# A nanobody against a bS18 acetyltransferase

The surface covered by this nanobody spanned helices, strands and loops of the [ribosomal protein bS18]-alanine N-acetyltransferase from Sphingomonadales, and mixed hydrophobic side chains with polar groups. All structures and binding outcomes here came from computation, not measurement.

Target sequence: MTEAFSPEFGESWNENQCRSMLSLPGTKLILAQTNQDYCGFIISRTVLDEEELLMIAVSPGYQKKGLGRILLKKLIENARNRGITSIFLEVRSTNKAQILYGKFGFQKIGFRKAYYTGNDAQKFDAISYRLDL

Starting nanobody: QVQLVESGGGLVQAGGSLRLSCGASGTILFILIMGWYRQASGKQRELVASIFVNGITNYADSVKGRFTISRDNAKNTVYLQMNSLKPEDTAVYYCKAYTVRGGTLNSYWGQGTQVTVSS

The two are predicted to dock like this:
Amino acid sequence: MTEAFSPEFGESWNENQCRSMLSLPGTKLILAQTNQDYCGFIISRTVLDEEELLMIAVSPGYQKKGLGRILLKKLIENARNRGITSIFLEVRSTNKAQILYGKFGFQKIGFRKAYYTGNDAQKFDAISYRLDL
Amino acid sequence: QVQLVESGGGLVQAGGSLRLSCGASGTILFILIMGWYRQASGKQRELVASIFVNGITNYADSVKGRFTISRDNAKNTVYLQMNSLKPEDTAVYYCKAYTVRGGTLNSYWGQGTQVTVSS
């Protein structure tokens, strides 16, 4: 079972937020492409010897077909080849992608109660994970 | 939810130039990638050029050096400048936009615009 999710900060990123993040030093984009179509991506950021997974997204036609796992494998391989020593991420506690991260050996390293604010001022807990490479 | 409208197609002699435009409309949108595809009669649709929100471009080998893709993010518009056109560039040209929402990469096609290059 493979699902791809983006971090929730509000409901979605707008164009300016995404452009600003992609303009930061060390930001990388990994694309999954079949023949003539883009079907998924990862956005990550490198600081020193650490990599943060910022966003993963998969097209509807490729959800539940393992593309999220393939993208994550590519991120890990790329990070190892660059001498990265750890990958980390933060997700809402309800995010089902945690199952995928666990299968790759990501370890829970932190928890923040009522960290995210969603629509309607709802609060959501955040969980931080790390994978040592 | 996203509508794409192409313009700028037409008939041109070999060696000539055309500029295609594609405007995206709808609610407030994040568009990660915009691109141009083409389909000649009897052929499969193929990627011609694409441009990312951060300006990185990609081109098919058959058009490198002749075609230039560019993007006006304020207008949500993508352009394809086609120079040194050849009869083999004759096709219906389609705009495609890729949007991101909630971990899903969605895409939308335009209706297409005909480009015909006569010898």
């Amino acid at each position: 079972m493979t699902e791809a999710f983006s971090p929730e900060f509000g409901e979605s990123w707008n164009e300016n937020q995404c452009r600003s993040m992609l303009s930061l030093p060390g930001t990388k984009l990994i694309l999954a492409q079949t023949n003539q179509d883009y079907c998924g991506f990862i956005i990550s950021r490198t600081v020193l010897d650490e990599e943060e997974l910022l966003m993963i997204a998969v097209s509807p036609g490729y959800q539940k077909k393992g593309l999220g796992r393939i993208l994550l494998k590519k991120l890990i391989e790329n990070a190892r080849n660059r001498g990265i020593t750890s990958i980390f991420l933060e997700v809402r506690s309800t995010n089902k992608a945690q199952i995928l991260y666990g299968k790759f050996g990501f370890q829970k390293i932190g928890f923040r109660k009522a960290y995210y604010t969603g629509n309607d001022a709802q609060k959501f807990d955040a969980i931080s994970y790390r994978l040592d490479l | 939810q996203v509508q794409l409208v192409e313009s700028g197609g037409g008939l041109v002699q070999a060696g000539g130039s055309l500029r295609l435009s594609c405007g995206a409309s709808g609610t407030i949108l994040f568009i990660l990638i915009m691109g141009w595809y083409r389909q000649a009669s009897g052929k499969q649709r193929e990627l011609v050029a694409s441009i990312f929100v951060n300006g990185i471009t990609n081109y098919a080998d058959s058009v490198k050096g002749r075609f230039t893709i560019s993007r006006d993010n304020a207008k949500n518009t993508v352009y394809l400048q086609m120079n040194s056109l050849k009869p083999e560039d004759t096709a219906v040209y389609y705009c495609k936009a890729y949007t991101v929402r909630g971990g899903t990469l969605n895409s939308y096609w335009g209706q297409g615009t005909q480009v015909t290059v006569s010898s």

Numbering ran sequentially along each chain, without an antibody scheme. At the start, the binder's CDR1 lay against the target's Glu15, Cys18 and Phe41, CDR2 against Leu29, Leu31 and Tyr38, and CDR3 reached from Asp37 to Gln63. Each trial made substitutions in the best design so far, called the reference.

## Trial 1: Y98W, G102A and T104D

These CDR3 substitutions left the nanobody a far weaker predicted binder. Its Tyr98 had hydrogen-bonded to the target's Asp37 and leaned on Tyr38, its Thr104 had touched Pro60 and hydrogen-bonded to Gln63, and its Gly102 had no lasting partner. The variant could not be placed reliably, so no new contacts explained the loss. The starting design remained the reference.

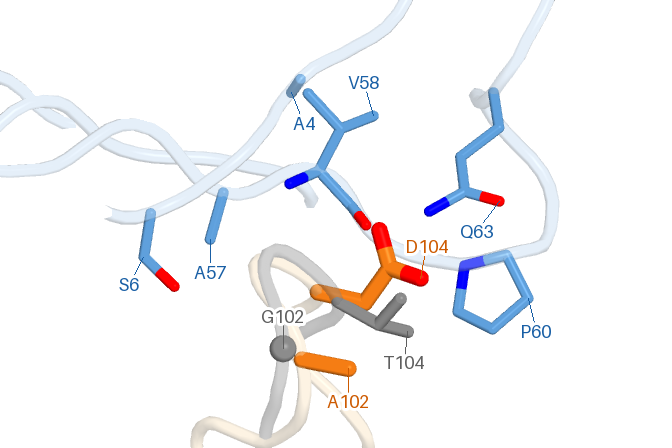
T104D and G102A, overlaid on the earlier pose near the target's Val58, Pro60 and Gln63, with old side chains gray, new ones orange and target residues blue. These views use one predicted model apiece and draw its polar contacts as dashes; some don't hold up in repeat predictions, and the text doesn't count them.

## Trial 2: F52L and V53I

The effect of these CDR2 substitutions on predicted binding was positive. The binder's Leu52 kept phenylalanine's contacts with the target's Leu29 and Leu31 but gave up Tyr38. The binder's Ile53, a carbon larger than valine, retained Glu15 and also reached Arg19. Aliphatic side chains may have fitted better between strand and helix, though neither change was tested alone. This variant became the reference.

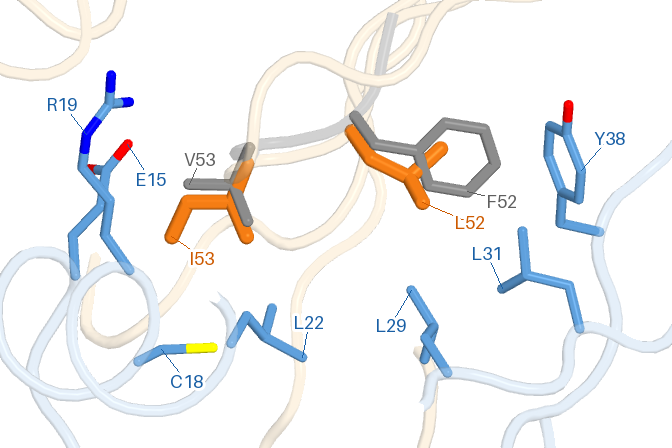
F52L and V53I with the target's Glu15, Arg19, Leu29, Leu31 and Tyr38.

## Trial 3: F30I, S50A and N54W

With these substitutions, predicted binding went down. In CDR1, Ile30 touched the target's Glu15 and Cys18, as phenylalanine had. In CDR2, Ala50 stayed against the target's Tyr38 but lost serine's hydrogen bond, while Trp54 reached Leu22, Leu29 and Ile43, where asparagine had held nothing consistently. Neighboring binder residues lost hold of Leu31 and Glu15. The new hydrophobic contacts apparently did not cover the costs, and the reference stood.

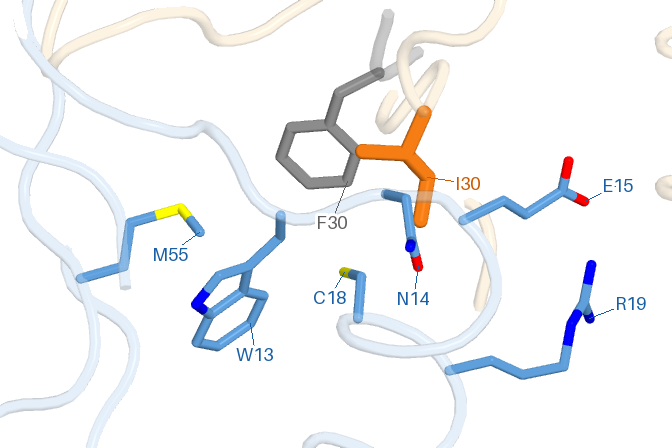
F30I beside the target's Asn14, Glu15 and Cys18.

## Trial 4: L32W, S50A and N54W

The binder bearing these substitutions was predicted to stick better than the reference. In CDR1, Leu32 had touched only the target's Phe41, whereas Trp32 spanned Cys18, Phe41, Ile43 and Met55. The binder's Ala50 again gave up the hydrogen bond to Tyr38, and its Trp54 again covered Leu22, Leu29 and Ile43.

Trial 3 shared both CDR2 changes, so the difference lay in gaining Trp32, keeping Phe30, or both. The broad indole plausibly filled a hydrophobic patch that leucine had only edged. All three substitutions were carried into the new reference.

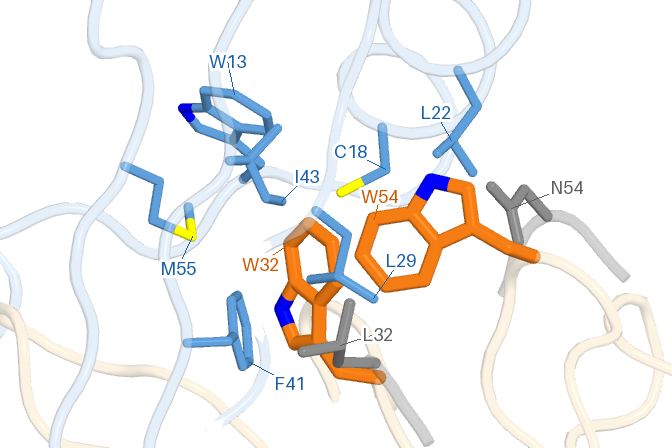
L32W and N54W among the target's Cys18, Leu22, Leu29, Phe41, Ile43 and Met55.

## Trial 5: L29S, K96A and G103V

Set against the reference, this variant was at a disadvantage in predicted binding. In CDR3, Ala96 lost lysine's salt bridge to the target's Asp37, while Val103 kept glycine's backbone hydrogen bond to Val58. In CDR1, Ser29 only grazed the target's Ser12, where leucine had rested. Framework hydrogen bonds to the target's Gln36 also rearranged. The missing charge pair was a plausible, unproven cause, and the reference was kept.

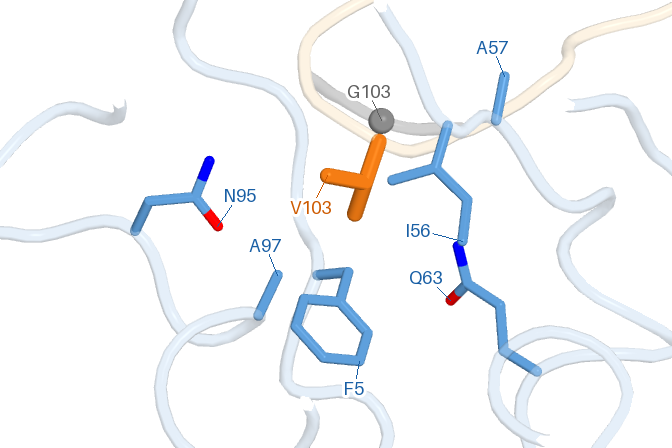
G103V near the target's Ile56, Ala57 and Gln63.

## Trial 6: Y98I and L105E

This CDR3 pair left the binder far weaker in the prediction, with no trustworthy placement on the target. Isoleucine could offer neither tyrosine's ring to the target's Tyr38 nor its hydroxyl to Asp37. Glutamate put a charge where the binder's Leu105 had nestled against Ala57, Val58 and Ser59. Either could have been costly, and neither was carried forward.

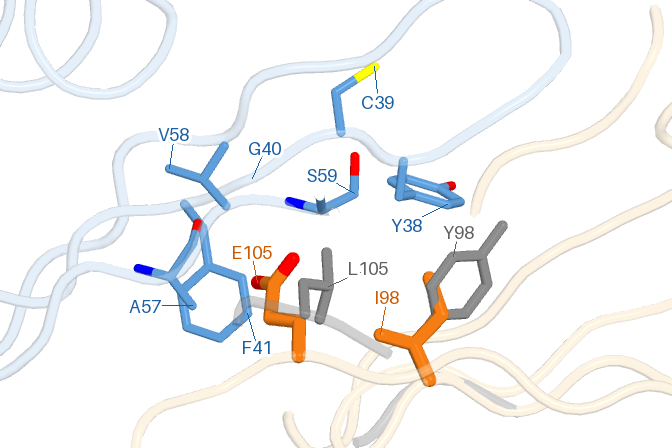
L105E and Y98I, overlaid on the earlier pose near the target's Tyr38, Phe41, Ala57 and Val58.

## Trial 7: L29K and F30M

The effect of these CDR1 substitutions on predicted binding was about neutral. The binder's Lys29 traded the target's Ser12 for Glu11, hydrogen-bonding to its backbone. The binder's Met30 preserved phenylalanine's contacts with Glu15 and Cys18, suggesting that a flexible nonpolar chain could stand in for the ring. Framework hydrogen bonds to the target's Gln36 vanished without evident net cost. The reference stayed.

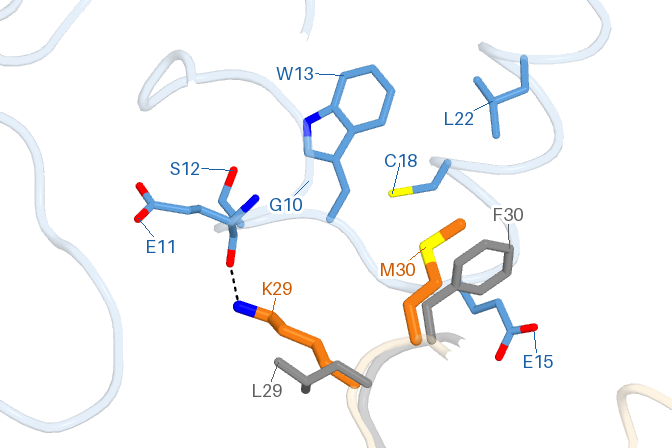
F30M and L29K with the target's Glu11, Ser12, Glu15 and Cys18.

## Trial 8: F30Y, A50M and Y98M

Here predicted binding went down sharply. The binder's Tyr30 maintained contact with the target's Glu15 and Cys18. Its Met50 and Met98 both still touched the target's Tyr38, but the hydrogen bond from position 98 to Asp37 was gone, and its Trp54 left Ile43. Added bulk at 50 or the missing ring at 98 may have spoiled the fit around Tyr38. The variant was set aside.

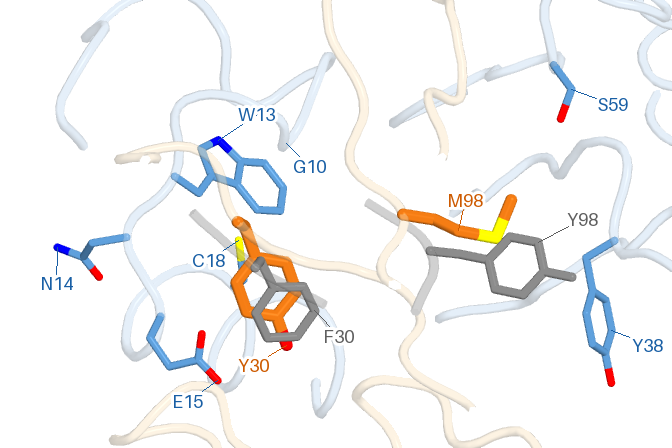
F30Y and Y98M with the target's Glu15, Cys18 and Tyr38.

## Trial 9: Y98W and G103A

The binder bearing this CDR3 pair was predicted to stick about as well as the reference, which was retained. Its Trp98 lay against the target's Tyr38 without bonding to Asp37, and its Ala103 kept the backbone bond to Val58. The aromatic ring at 98 therefore seemed more important than the hydroxyl. This also cast suspicion on G102A or T104D in trial 1, although that background differed.

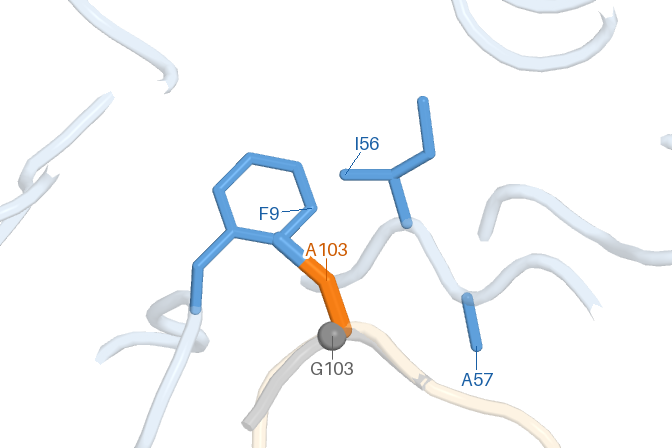
G103A near the target's Phe9, Ile56 and Ala57.

## Trial 10: L52F and N58E

Between this variant and the reference, the predicted advantage went to the reference. The binder's Phe52 touched the target's Leu31 and Tyr38, just as leucine had. Its Glu58 kept asparagine's hydrogen bond to Tyr38 and added one to Gln33, while its Ile53 left Leu22 and a framework bond to Gln36 disappeared. The contacts gave no clear cause, and both substitutions were dropped.

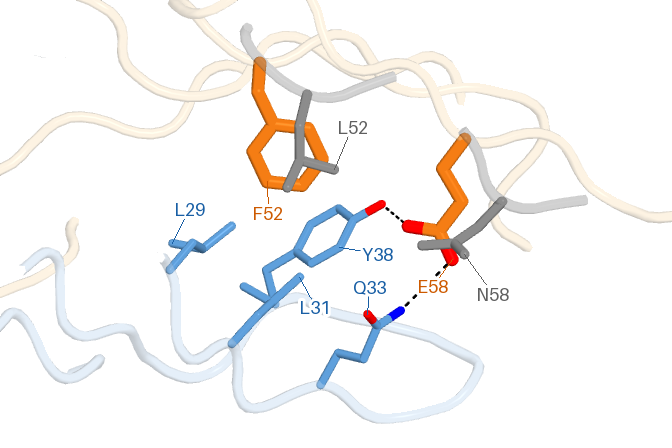
L52F and N58E with the target's Leu31, Gln33 and Tyr38.

## Trial 11: Y98Q and N106Q

These CDR3 substitutions left a far weaker predicted binder, which sat differently on the target. Its Gln98 hydrogen-bonded to the backbone of the target's Tyr38, replacing tyrosine's contacts with that residue and Asp37. Its Gln106 lost asparagine's faint touch on Pro60. Since position 106 had contributed little contact, losing the ring at 98 was the likelier cause. The reference was unchanged.

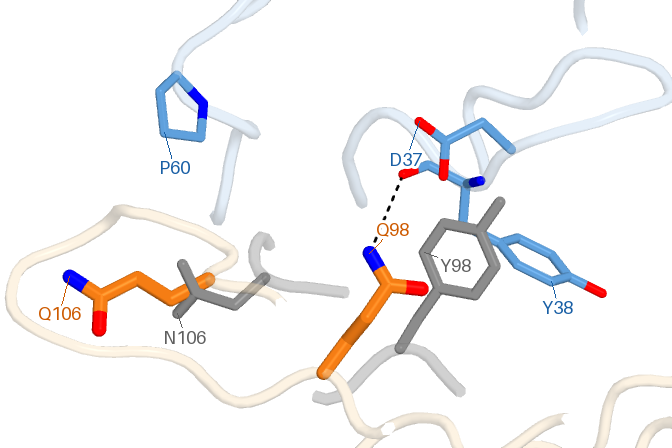
Y98Q and N106Q near the target's Asp37, Tyr38 and Pro60.

## Trial 12: A50M and L52F

The effect of this CDR2 pair on predicted binding was strongly negative. The binder's Met50 still met the target's Tyr38, but its Phe52 exchanged Tyr38 for Leu29 while keeping Leu31. The whole binder moved, with Phe30 leaving the target's Glu15 and Trp32 leaving Cys18. Enlarging both side chains probably crowded the area around Tyr38. The reference was kept.

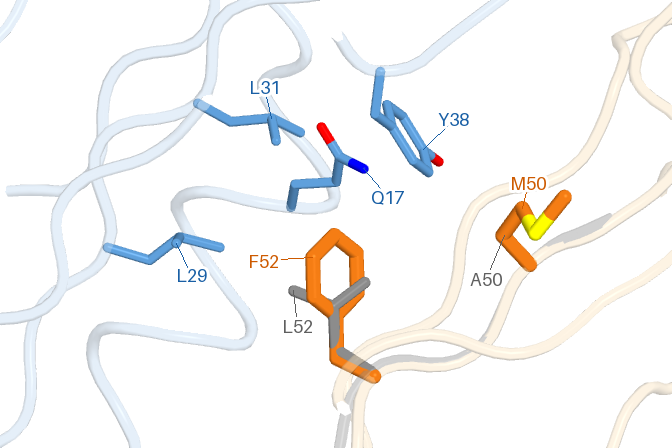
L52F and A50M near the target's Leu29, Leu31 and Tyr38, with the old binder overlaid on the new pose.

## Trial 13: L52P and G103M

With these substitutions, predicted binding stayed roughly put. The binder's Pro52 kept the target's Tyr38 but released Leu31, and its Trp54 moved from Leu22 and Ile43 toward Leu31 and Phe41. Its Met103 preserved the backbone bond to Val58 and added the target's Ile56 and Ala97. Gains and losses may have canceled, and the reference stood.

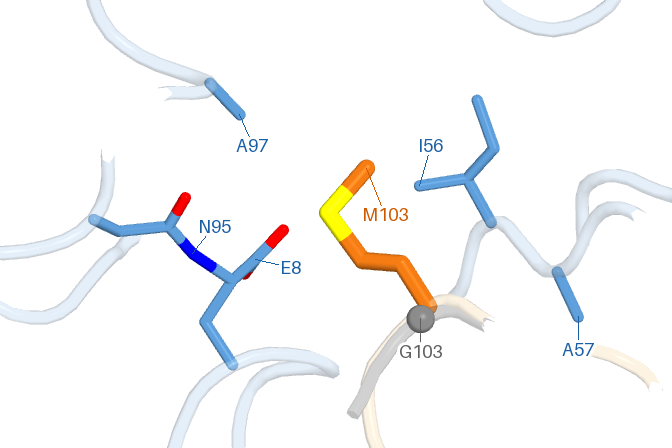
G103M beside the target's Ile56, Ala57 and Ala97.

## Trial 14: F30Y and R101I

The binder bearing this pair was expected to hold about as well as the reference, and did not replace it. Its Tyr30 added the target's Leu22 to Glu15 and Cys18. In CDR3, Ile101 lost arginine's salt bridge to the target's Glu8 and the backbone bond to Ser12, which it merely brushed. That salt bridge seemed dispensable, unless the tyrosine compensated.

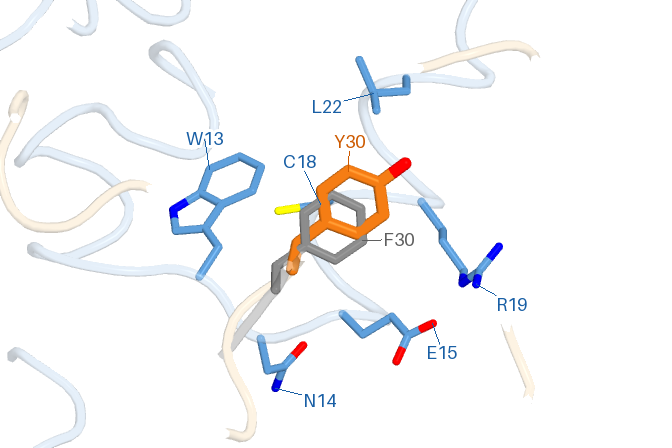
F30Y beside the target's Glu15, Cys18 and Leu22.

## Trial 15: L29T and N106D

This variant and the reference finished in an approximate tie for predicted binding. The binder's Thr29 gave up the target's Ser12 and only skimmed Glu15, while its Asp106 remained as marginal to Pro60 as asparagine had been. Both positions appeared peripheral, and the reference stayed.

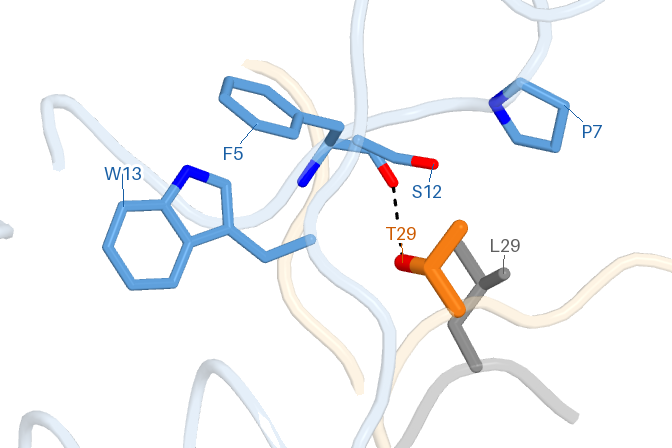
L29T near the target's Pro7, Ser12 and Trp13.

## The final design and the target's preferences

The best design came from trial 4 and carried L32W, S50A, F52L, V53I and N54W. Its interface was modelled with confidence, and its predicted binding far exceeded that of the start.

Final nanobody: QVQLVESGGGLVQAGGSLRLSCGASGTILFIWIMGWYRQASGKQRELVAAILIWGITNYADSVKGRFTISRDNAKNTVYLQMNSLKPEDTAVYYCKAYTVRGGTLNSYWGQGTQVTVSS

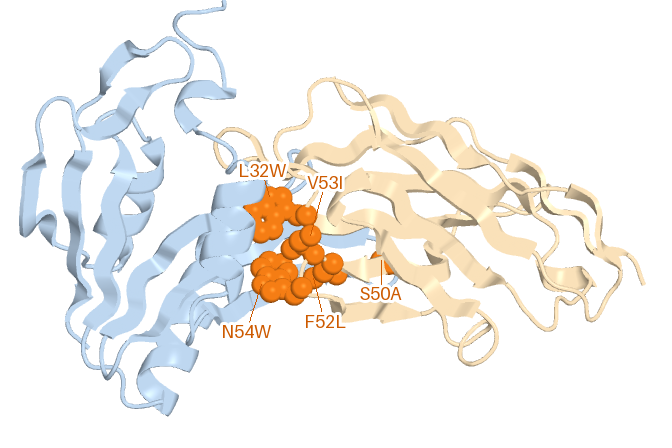
The final complex, with the target pale blue, the binder pale orange and side chains differing from the start as orange spheres.

The predictions favored broad hydrophobic coverage, with binder Trp32 over the target's Cys18, Phe41, Ile43 and Met55, and binder Trp54 and Ile53 by Leu22. Around the target's Tyr38, they favored an aromatic residue at binder position 98, a small one at 50 and leucine over phenylalanine at 52. They also supported keeping the binder's Lys96 opposite Asp37, Thr104 by Gln63 and Leu105 against Ala57 to Ser59. Phenylalanine, methionine or tyrosine served at binder position 30, while 29, 101, 103 and 106 tolerated some variety.

The changes to avoid, each seen only alongside other substitutions, were a nonaromatic residue at binder position 98, methionine at 50, loss of the charge at 96, and acidic side chains at 58, 104 or 105.